The target is an Immunity protein 35 domain-containing protein from Collinsella.

Target sequence: MLTLEEAIKPILEEEAVDGYGPVCAYEGKYHWFVGFGFDGKMAPGDTPYAIDKETGKIDFFPIPFFLRGESPSAIELEMEKAHEVKIQ

Starting antibody Fv, with VH and VL each numbered sequentially: VH: EVQLVESGGGLVQPGGSLRLSCAASGFTLKKYWIHWVRQAPGKGLEWVASIYSSAGSTSYADSVKGRFTISADTSKNTAYLQMNSLRAEDTAVYYCARQFDYGTGSGTGTVLYYWGQGTLVTVSS VL: DIQMTQSPSSLSASVGDRVTITCRASQSSVSNYVAWYQQKPGKAPKLLIYSNSILLSGVPSRFSGSRSGTDFTLTISSLQPEDFATYYCQQSGRYPPFTFGQGTKVELK

Computed backbone of the complex, before any changes:
């Protein structure tokens, strides 16, 4: 299982922009859910990363179920149950 | 079920202060962006302020910057709008709204799906 | 900042009419991030359309959204009695200000 630090490292390397980094994080059963921003500040329209804890694959966060007229997807249910973790 | 209930509106003189509350139920407020949108009588909608309290991230419209402060009390699952140095043009119904989940997917943007009923603020001498 | 200029400010129509409301964004950086809301007197706004053209589940198929450059259009193909309301467009992008159009009141002729 990847740690939070290991999971976000490829994103930080790809997005090597000054001040860009993780702002908040949640641990789900299968994913790290991580919000990124500039200088510790997120924007409302930014999408959090859903990072597979085993593989490090970035999964696409779906359009919210209520907009789709559907039951929640597995990743949406996981996010609802995810607990906040401290970013160092 | 997701619900938002605004309170704290009333009549206040110019230069005065009011604090509005947005009590949330059916979801954990700190996990979602909360917005204040106002509507002057007979007029259109104006975005005022936004907060994501888990990250301490806030934004304000230029018309209220320096006078209004958005905040949250996660233990009460409630957001607040502290309004200082009120002016006649701040007279409006104030709505709180929740955008989509978790910062939304890239295809949706900042869209306001859940709204409260609004609370009226009247700034008049 | 992106301004949203909405027209007309009001219109009169009959049940069954095709209604068209236009919203112009001041900058192409708005991309497809335009939402449309319906509001009836004494009620909060209700989301109809997001991402320019995608209908929210449960919104009748007579509503549609389209785009040509920076001009965004809400169309009601056959107006129904429950559609008499005020409609707003909104810049719904990633970054504030999330500006709204001035609104279009649709009234019974």
């Amino acid at each position: 299982m990847l740690t939070l630090e290991e999971a976000i490292k490829p994103i930080l390397e790809e997005e090597a922009v000054d001040g860009y980094g993780p702002v908040c994080a949640y641990e789900g059963k299968y994913h790290w859910f991580v919000g990124f921003g500039f200088d510790g500040k997120m924007a409302p329209g930014d999408t959090p990363y859903a990072i597979d804890k085993e593989t490090g694959k970035i999964d696409f966060f779906p359009i919210p179920f209520f907009l789709r007229g559907e039951s929640p997807s597995a990743i949406e249910l996981e996010m609802e149950k995810a607990h906040e973790v401290k970013i160092q | 079920e997701v619900q938002l209930v605004e309170s704290g509106g009333g009549l206040v003189q110019p230069g005065g202060s009011l604090r509005l509350s947005c009590a949330a139920s059916g979801f954990t407020l700190k996990k979602y962006w909360i917005h204040w949108v106002r509507q002057a009588p007979g007029k259109g909608l104006e975005w005022v302020a936004s907060i994501y309290s888990s990250a301490g991230s806030t934004s304000y419209a230029d018309s209220v910057k320096g006078r209004f402060t958005i905040s949250a009390d996660t233990s009460k699952n409630t957001a607040y709008l502290q309004m200082n140095s009120l002016r006649a043009e701040d007279t409006a119904v104030y709505y709180c709204a929740r955008q989509f989940d978790y910062g939304t997917g890239s295809g949706t943007g900042t869209v306001l799906y859940y709204w409260g009923q609004g609370t009226l603020v009247t700034v008049s001498s | 900042d992106i301004q949203m200029t909405q027209s007309p400010s009001s219109l009169s129509a009959s049940v069954g009419d095709r209604v068209t409301i236009t919203c112009r964004a001041s900058q192409s950086s708005v991309s497809n991030y335009v939402a449309w809301y319906q509001q009836k007197p004494g009620k909060a706004p209700k989301l109809l359309i997001y991402s320019n053209s995608i209908l929210l589940s449960g919104v009748p198929s007579r509503f549609s959204g389209s785009r040509s450059g920076t001009d965004f259009t809400l169309t009601i193909s056959s107006l129904q009695p429950e559609d008499f309301a005020t409609y707003y467009c909104q810049q719904s992008g990633r970054y504030p200000p999330f500006t709204f159009g001035q609104g279009t009141k649709v009234e019974l002729k």

All the structures and binding outcomes that follow are computed predictions, and none has been measured.

## Mutant 1: VH 57 and VL 50

We begin with VH Ser57Leu and VL Tyr50Arg, which together score far below the starting design. VH Ser57 originally hydrogen-bonds to the backbone of target Met42, and VL Tyr50, a framework residue, rests against target Leu67. A leucine side chain cannot make that bond, and arginine brings charge to a hydrophobic contact. Either could hurt, but the mutant cannot be placed reliably on the target, so we have no new contacts to inspect.

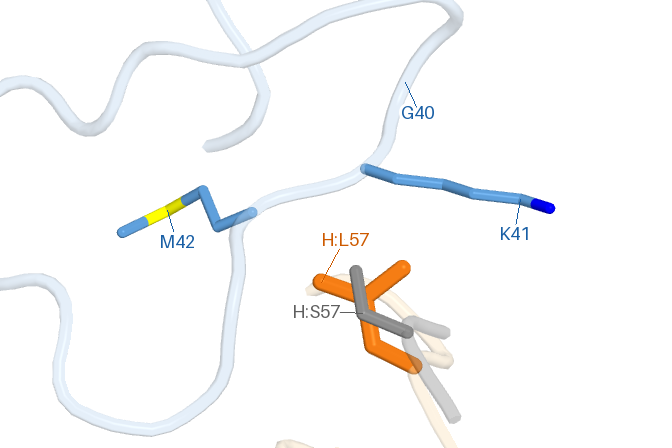
VH Ser57Leu beside target Gly40, Lys41 and Met42, with the old side chain gray, the new one orange and the target's residues blue. Dashes in these pictures mark polar contacts in a single prediction; the text counts only contacts that most of the models share.

## Mutant 2: VL 94

VL Arg94Trp, in CDR-L3, is predicted to destabilize the complex greatly. The arginine lies against target Gly45, and their backbones share a hydrogen bond. With tryptophan, no trustworthy bound arrangement emerges. Since tryptophan could in principle keep a backbone bond, the trouble may be its rigid bulk or the missing charge.

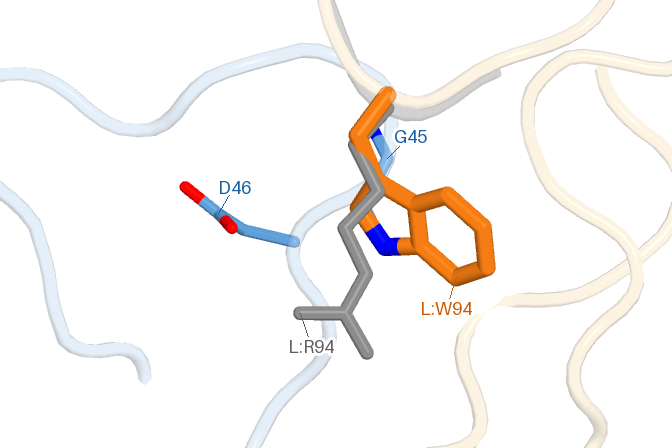
VL Arg94Trp with target Gly45 and Asp46.

## Mutant 3: VH 99 and 105

Combining VH Gln99Ile and VH Gly105Gln in CDR-H3 gives a poorer predicted binder than the start. VH Gln99 hydrogen-bonds to the backbone of target Pro44, whereas isoleucine finds no lasting partner. VH 105 goes from grazing target Thr47 to packing against target Phe60, while VH Thr108 leaves target Ile63. The new packing apparently fails to repay the losses, though we cannot separate the two mutations.

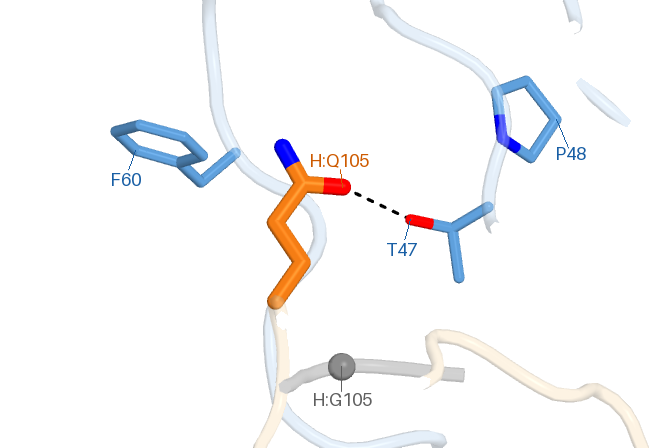
VH Gly105Gln near target Thr47, Pro48 and Phe60, with the old binder laid onto the new pose.

## Mutant 4: VH 105 and VL 50

With VH Gly105Ser and VL Tyr50Val, predicted affinity is about unchanged. The serine only brushes target Phe60, and the valine gives up the tyrosine's contact with target Leu67. VL Ile54 takes over that contact and VL Ser57 bonds to the backbone of target Gly69, although VH Tyr114 leaves target Phe66. These shifts seem to cancel, and the start remains the running best.

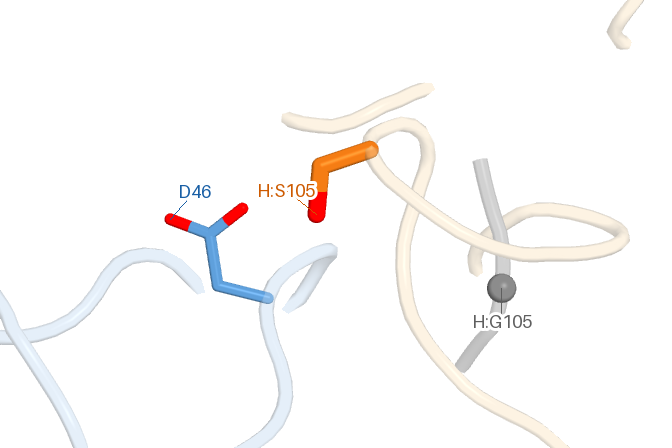
VH Gly105Ser near target Asp46, with the old binder superimposed on the new pose.

## Mutant 5: VH 109 and VL 96

VH Gly109Asp with VL Pro96Ala is predicted to stabilize the complex. Neither new residue holds a steady contact, and the alanine even surrenders the proline's packing against target Pro44.

The gains lie elsewhere in CDR-H3. VH Gly103 and Gly105 form backbone-to-backbone hydrogen bonds with target Phe61 and Thr47, respectively, and VH Thr108 trades packing against target Ile63 for a bond to target Thr47. The benefit is plausibly indirect, through how the loop settles. Both mutations are carried forward in the new running best.

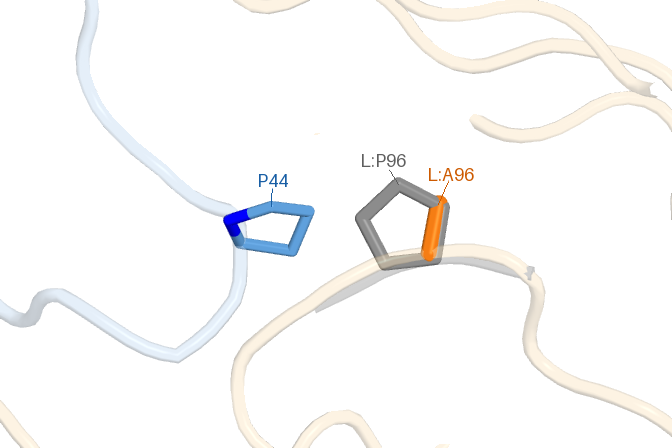
VL Pro96Ala beside target Pro44.

## Mutant 6: VH 101 and 104

Predicted affinity is much lower than that of the running best with VH Asp101Gly and VH Thr104Leu. VH 101 only skims the target before and after. At VH 104, threonine packs against target Ile58 and Phe60, but leucine keeps only Phe60. The backbone bond from VH Gly103 to target Phe61 also disappears. Added flexibility from glycine, added bulk from leucine, or both may unsettle the loop.

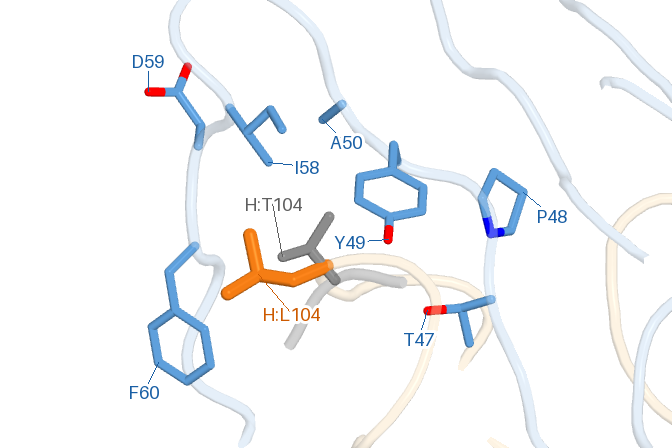
VH Thr104Leu among target residues including Pro48, Ala50, Ile58 and Phe60.

## Mutant 7: VH 55 and VL 94

VH Ala55Pro plus VL Arg94Met makes a far poorer predicted binder. In CDR-H2, the alanine nestles against target Val23, Cys24 and Met42, while proline retains only Val23. Nearby, VH Tyr52 and Ser54 lose their hydrogen bonds to target Tyr26, suggesting a distorted loop.

In the running best, VL Arg94 contacts target Gly45 and forms a salt bridge with target Asp46. Neutral methionine keeps neither and merely grazes target Pro44. Either mutation could account for the drop.

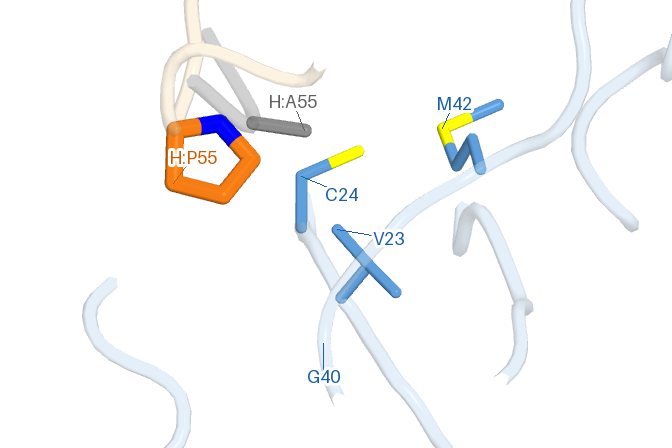
VH Ala55Pro with target Val23, Cys24, Gly40 and Met42.

## Mutant 8: VH 101 and VL 50

VH Asp101Ile with VL Tyr50Phe scores above the running best. Where the aspartate makes only glancing contacts, isoleucine packs against target Thr47 and Phe61. The ring at VL 50 sits on target Ile63 with or without its hydroxyl. VH Tyr32 also gains a hydrogen bond to target Glu76, while some CDR-H2 contacts lapse.

Replacing a charge with a hydrophobic group beside an aromatic ring is a reasonable explanation, but neither mutation is tested alone. Both join the running best.

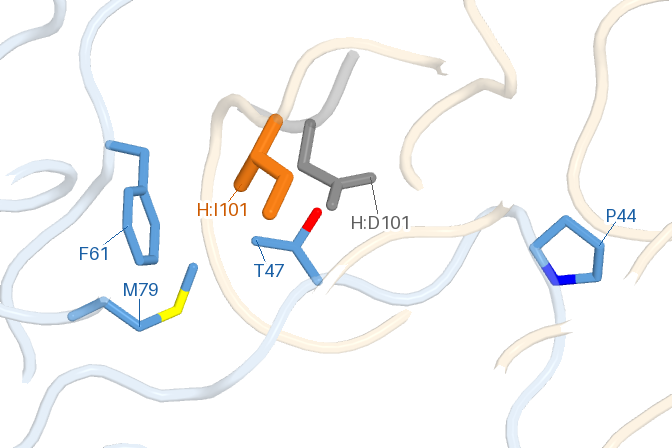
VH Asp101Ile among target Pro44, Thr47, Phe61 and Met79.

## Mutant 9: VH 106

VH Ser106His scores about level with the running best. This CDR-H3 serine hardly engages the target, whereas histidine hydrogen-bonds to target Tyr20 and Asp46 and packs against both, as well as target Phe36. The richer contacts do not explain the flat result, though burying polar groups may cost as much as it returns. Serine stays.

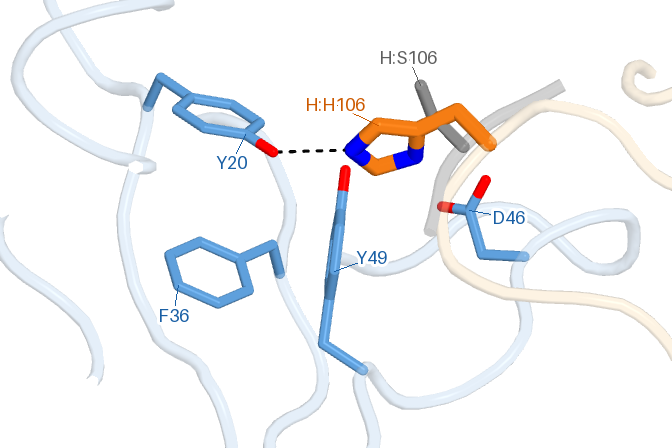
VH Ser106His with target Tyr20, Phe36, Asp46 and Tyr49.

## Mutant 10: VH 33

VH Trp33Gln, in CDR-H1, lowers predicted affinity. The tryptophan spreads across target Met42, Ala43 and Pro44. Glutamine reaches only Pro44, packing there and bonding to its backbone, while VH Gln99 loses its own bond to that residue. A narrow polar side chain seems a poor substitute for the broad ring.

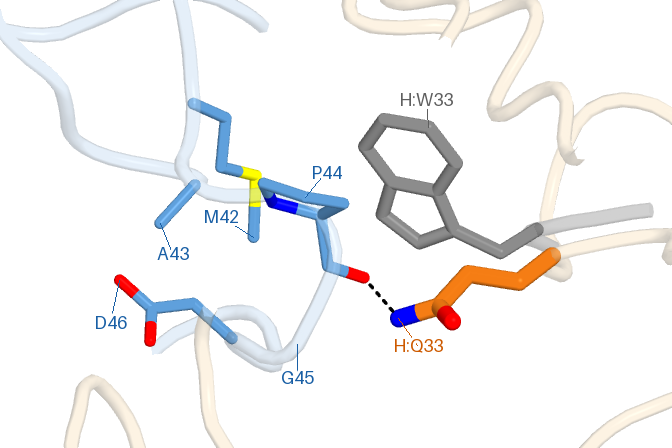
VH Trp33Gln along the target loop from Met42 to Asp46.

## Mutant 11: VL 57

VL Ser57Gly is predicted to leave the complex about as stable as before. The CDR-L2 serine packs against target Phe65 and hydrogen-bonds to its backbone, whereas glycine just brushes target Phe65 and Arg68. That bond therefore appears to contribute little. The mutation is not carried forward.

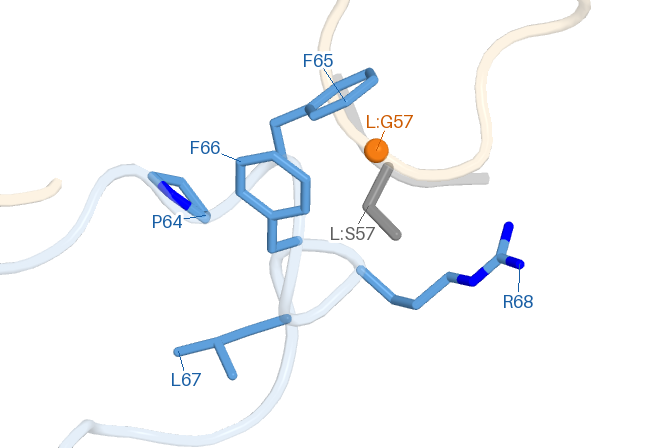
VL Ser57Gly beside the target loop from Pro64 to Arg68.

## Mutant 12: VL 95

VL Tyr95Gln yields a better predicted binder and becomes the running best. The CDR-L3 tyrosine leans on target Ala43, while glutamine has no persistent target contact. However, VH Trp33 now also covers target Gly45 and bonds to the backbone of target Asp46, and VH Tyr32 gains packing against target Met79.

Some CDR-H3 hydrogen bonds are lost in exchange. This mutation comes alone and so earns the credit, perhaps because removing the ring lets the target loop settle against VH Trp33.

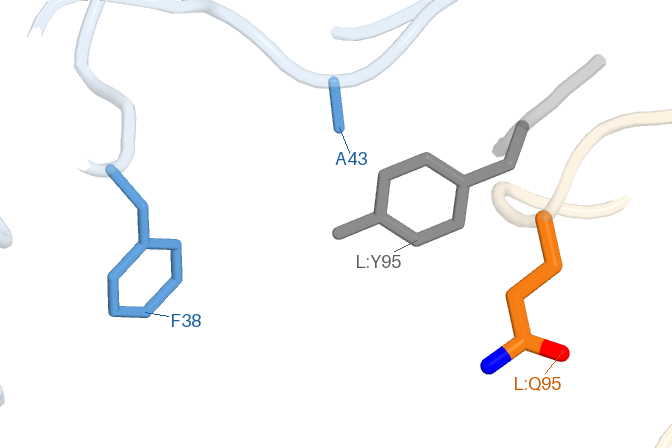
VL Tyr95Gln near target Phe38 and Ala43.

## Mutant 13: VH 101

VH Ile101Leu makes no appreciable difference to predicted affinity. Leucine keeps the packing against target Thr47 and Phe61 and extends to target Glu76 and Met79. Meanwhile, VH Thr104 and Thr108 lose hydrogen bonds to target Ala50 and Thr47, respectively. The site seems to accept either hydrophobic shape, and the running best keeps isoleucine.

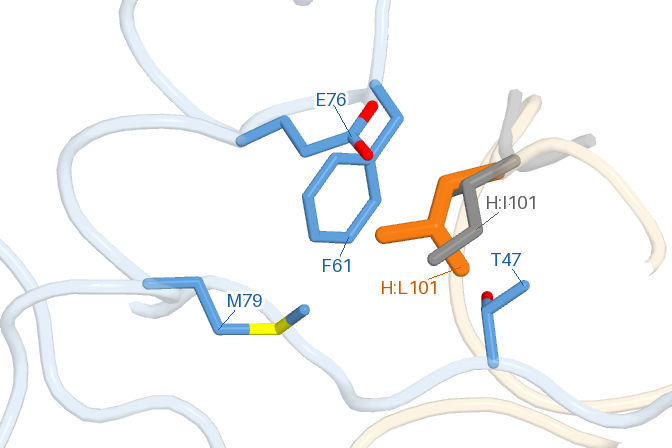
VH Ile101Leu among target Thr47, Phe61, Glu76 and Met79.

## Mutant 14: VH 103 and 105

Together, VH Gly103Val and VH Gly105Met are predicted to destabilize the complex. Valine preserves the backbone bond to target Phe61 and adds packing there and against target Thr47. Methionine reaches target Phe60 but loses the glycine's backbone bond to target Thr47. Between them, VH Thr104 loses its bonds to the backbones of target Pro48 and Ala50. The added side chains may prevent the close approach these bonds need.

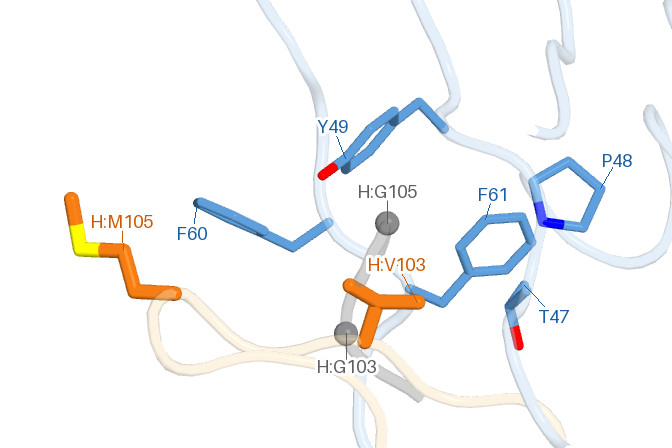
VH Gly103Val and Gly105Met with target Thr47, Pro48, Tyr49, Phe60 and Phe61.

## Mutant 15: VH 103

VH Gly103Phe alone scores below the running best. The backbone bond to target Phe61 survives, and the new ring lies against target Tyr49 and Phe60. Yet VH Thr104 again loses its bonds to target Pro48 and Ala50, along with its packing against target Phe60. This suggests that bulk at VH 103 gains contacts at the expense of a more valuable neighbour.

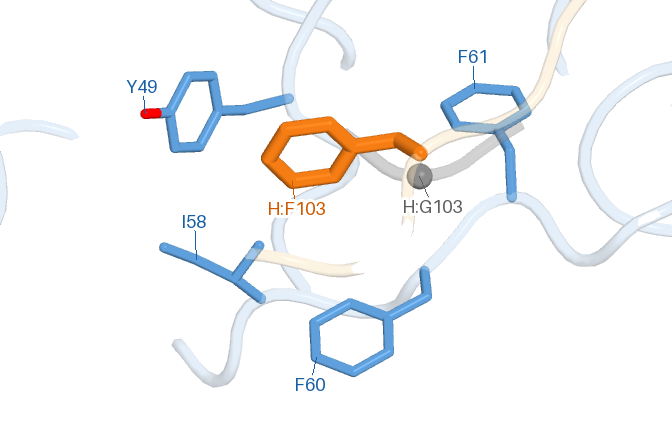
VH Gly103Phe among target Tyr49, Ile58, Phe60 and Phe61.

## Mutant 16: VH 52 and 100

With VH Tyr52His and VH Phe100His, predicted affinity is lower. Histidine at VH 52 still packs against target Met42 but lacks the tyrosine's hydrogen bond to target Tyr26. At VH 100, phenylalanine rests on target Pro64, while histidine makes no lasting contact. VH Trp33 also loses its hold on target Gly45 and Asp46. The smaller, more polar rings may fit less well, but we cannot apportion the loss.

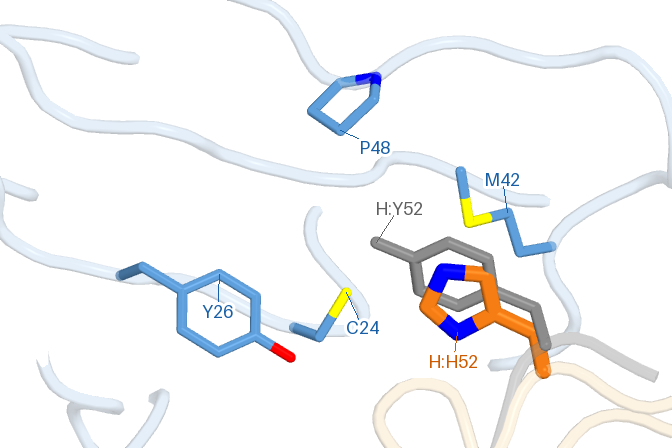
VH Tyr52His with target Cys24, Tyr26, Met42 and Pro48.

## Mutant 17: VH 33

VH Trp33Leu scores far below the running best. Tryptophan here covers target Met42 through Gly45 and bonds to the backbone of target Asp46, while leucine touches only target Pro44. VH Tyr52 also loses its bond to target Tyr26. Since both glutamine and leucine fall short, the position probably depends on the size and flat shape of the indole ring.

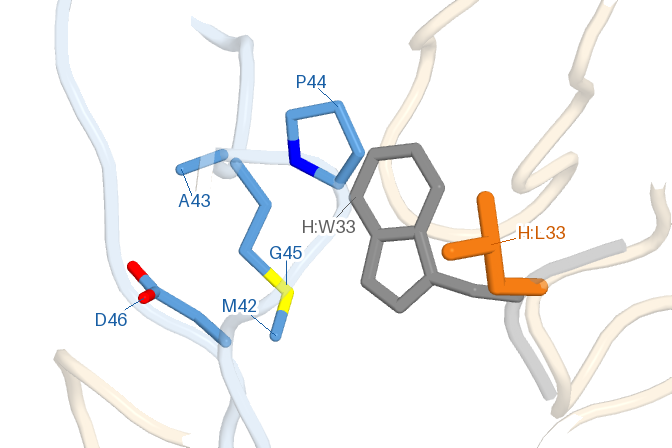
VH Trp33Leu along the target loop from Met42 to Asp46.

## The overall best

The overall best is mutant 12, a far better predicted binder than the start, with a confidently modelled interface. It carries VH Asp101Ile and Gly109Asp, together with VL Tyr50Phe, Tyr95Gln and Pro96Ala.

Final sequence: VH: EVQLVESGGGLVQPGGSLRLSCAASGFTLKKYWIHWVRQAPGKGLEWVASIYSSAGSTSYADSVKGRFTISADTSKNTAYLQMNSLRAEDTAVYYCARQFIYGTGSGTDTVLYYWGQGTLVTVSS VL: DIQMTQSPSSLSASVGDRVTITCRASQSSVSNYVAWYQQKPGKAPKLLIFSNSILLSGVPSRFSGSRSGTDFTLTISSLQPEDFATYYCQQSGRQAPFTFGQGTKVELK

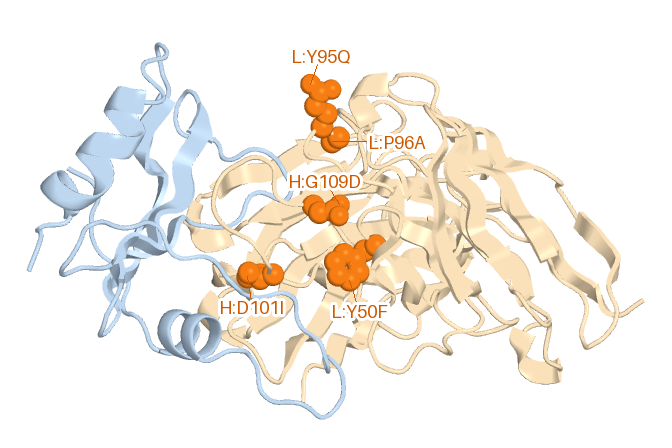
The whole final complex, with the target pale blue, the binder pale orange and the side chains that differ from the start as orange spheres.

## What this target wants

The predictions favor an interface carried mainly by VH. They favor tryptophan at VH 33, spread over the target loop from Met42 to Asp46, and isoleucine or leucine at VH 101, against target Thr47 and Phe61. They also support keeping VH Tyr52 and Phe100, though these are only tested together. In CDR-H1, VH Lys30, Lys31 and Tyr32 supply polar contacts between target Glu76 and Glu84, but no mutant probes them.

Within CDR-H3, the predictions favor a close backbone fit, with glycines at VH 103 and 105 flanking a hydrogen-bonding Thr104. VL appears to play a supporting part, with Phe50 on target Ile63 and glutamine preferred to tyrosine at VL 95. VH Asp109 and VL Ala96 are favored as a pair, apparently for indirect reasons.

The changes to avoid are shrinking VH Trp33 and crowding VH 103 to 105 with large side chains. Replacing VL Arg94 also looks risky, as do VH Pro55, VH Leu57, VH Gly101 and VL Arg50, although those four appear only in double mutants. Above all, the predictions favor preserving the fit of the VH loops over simply adding contacts.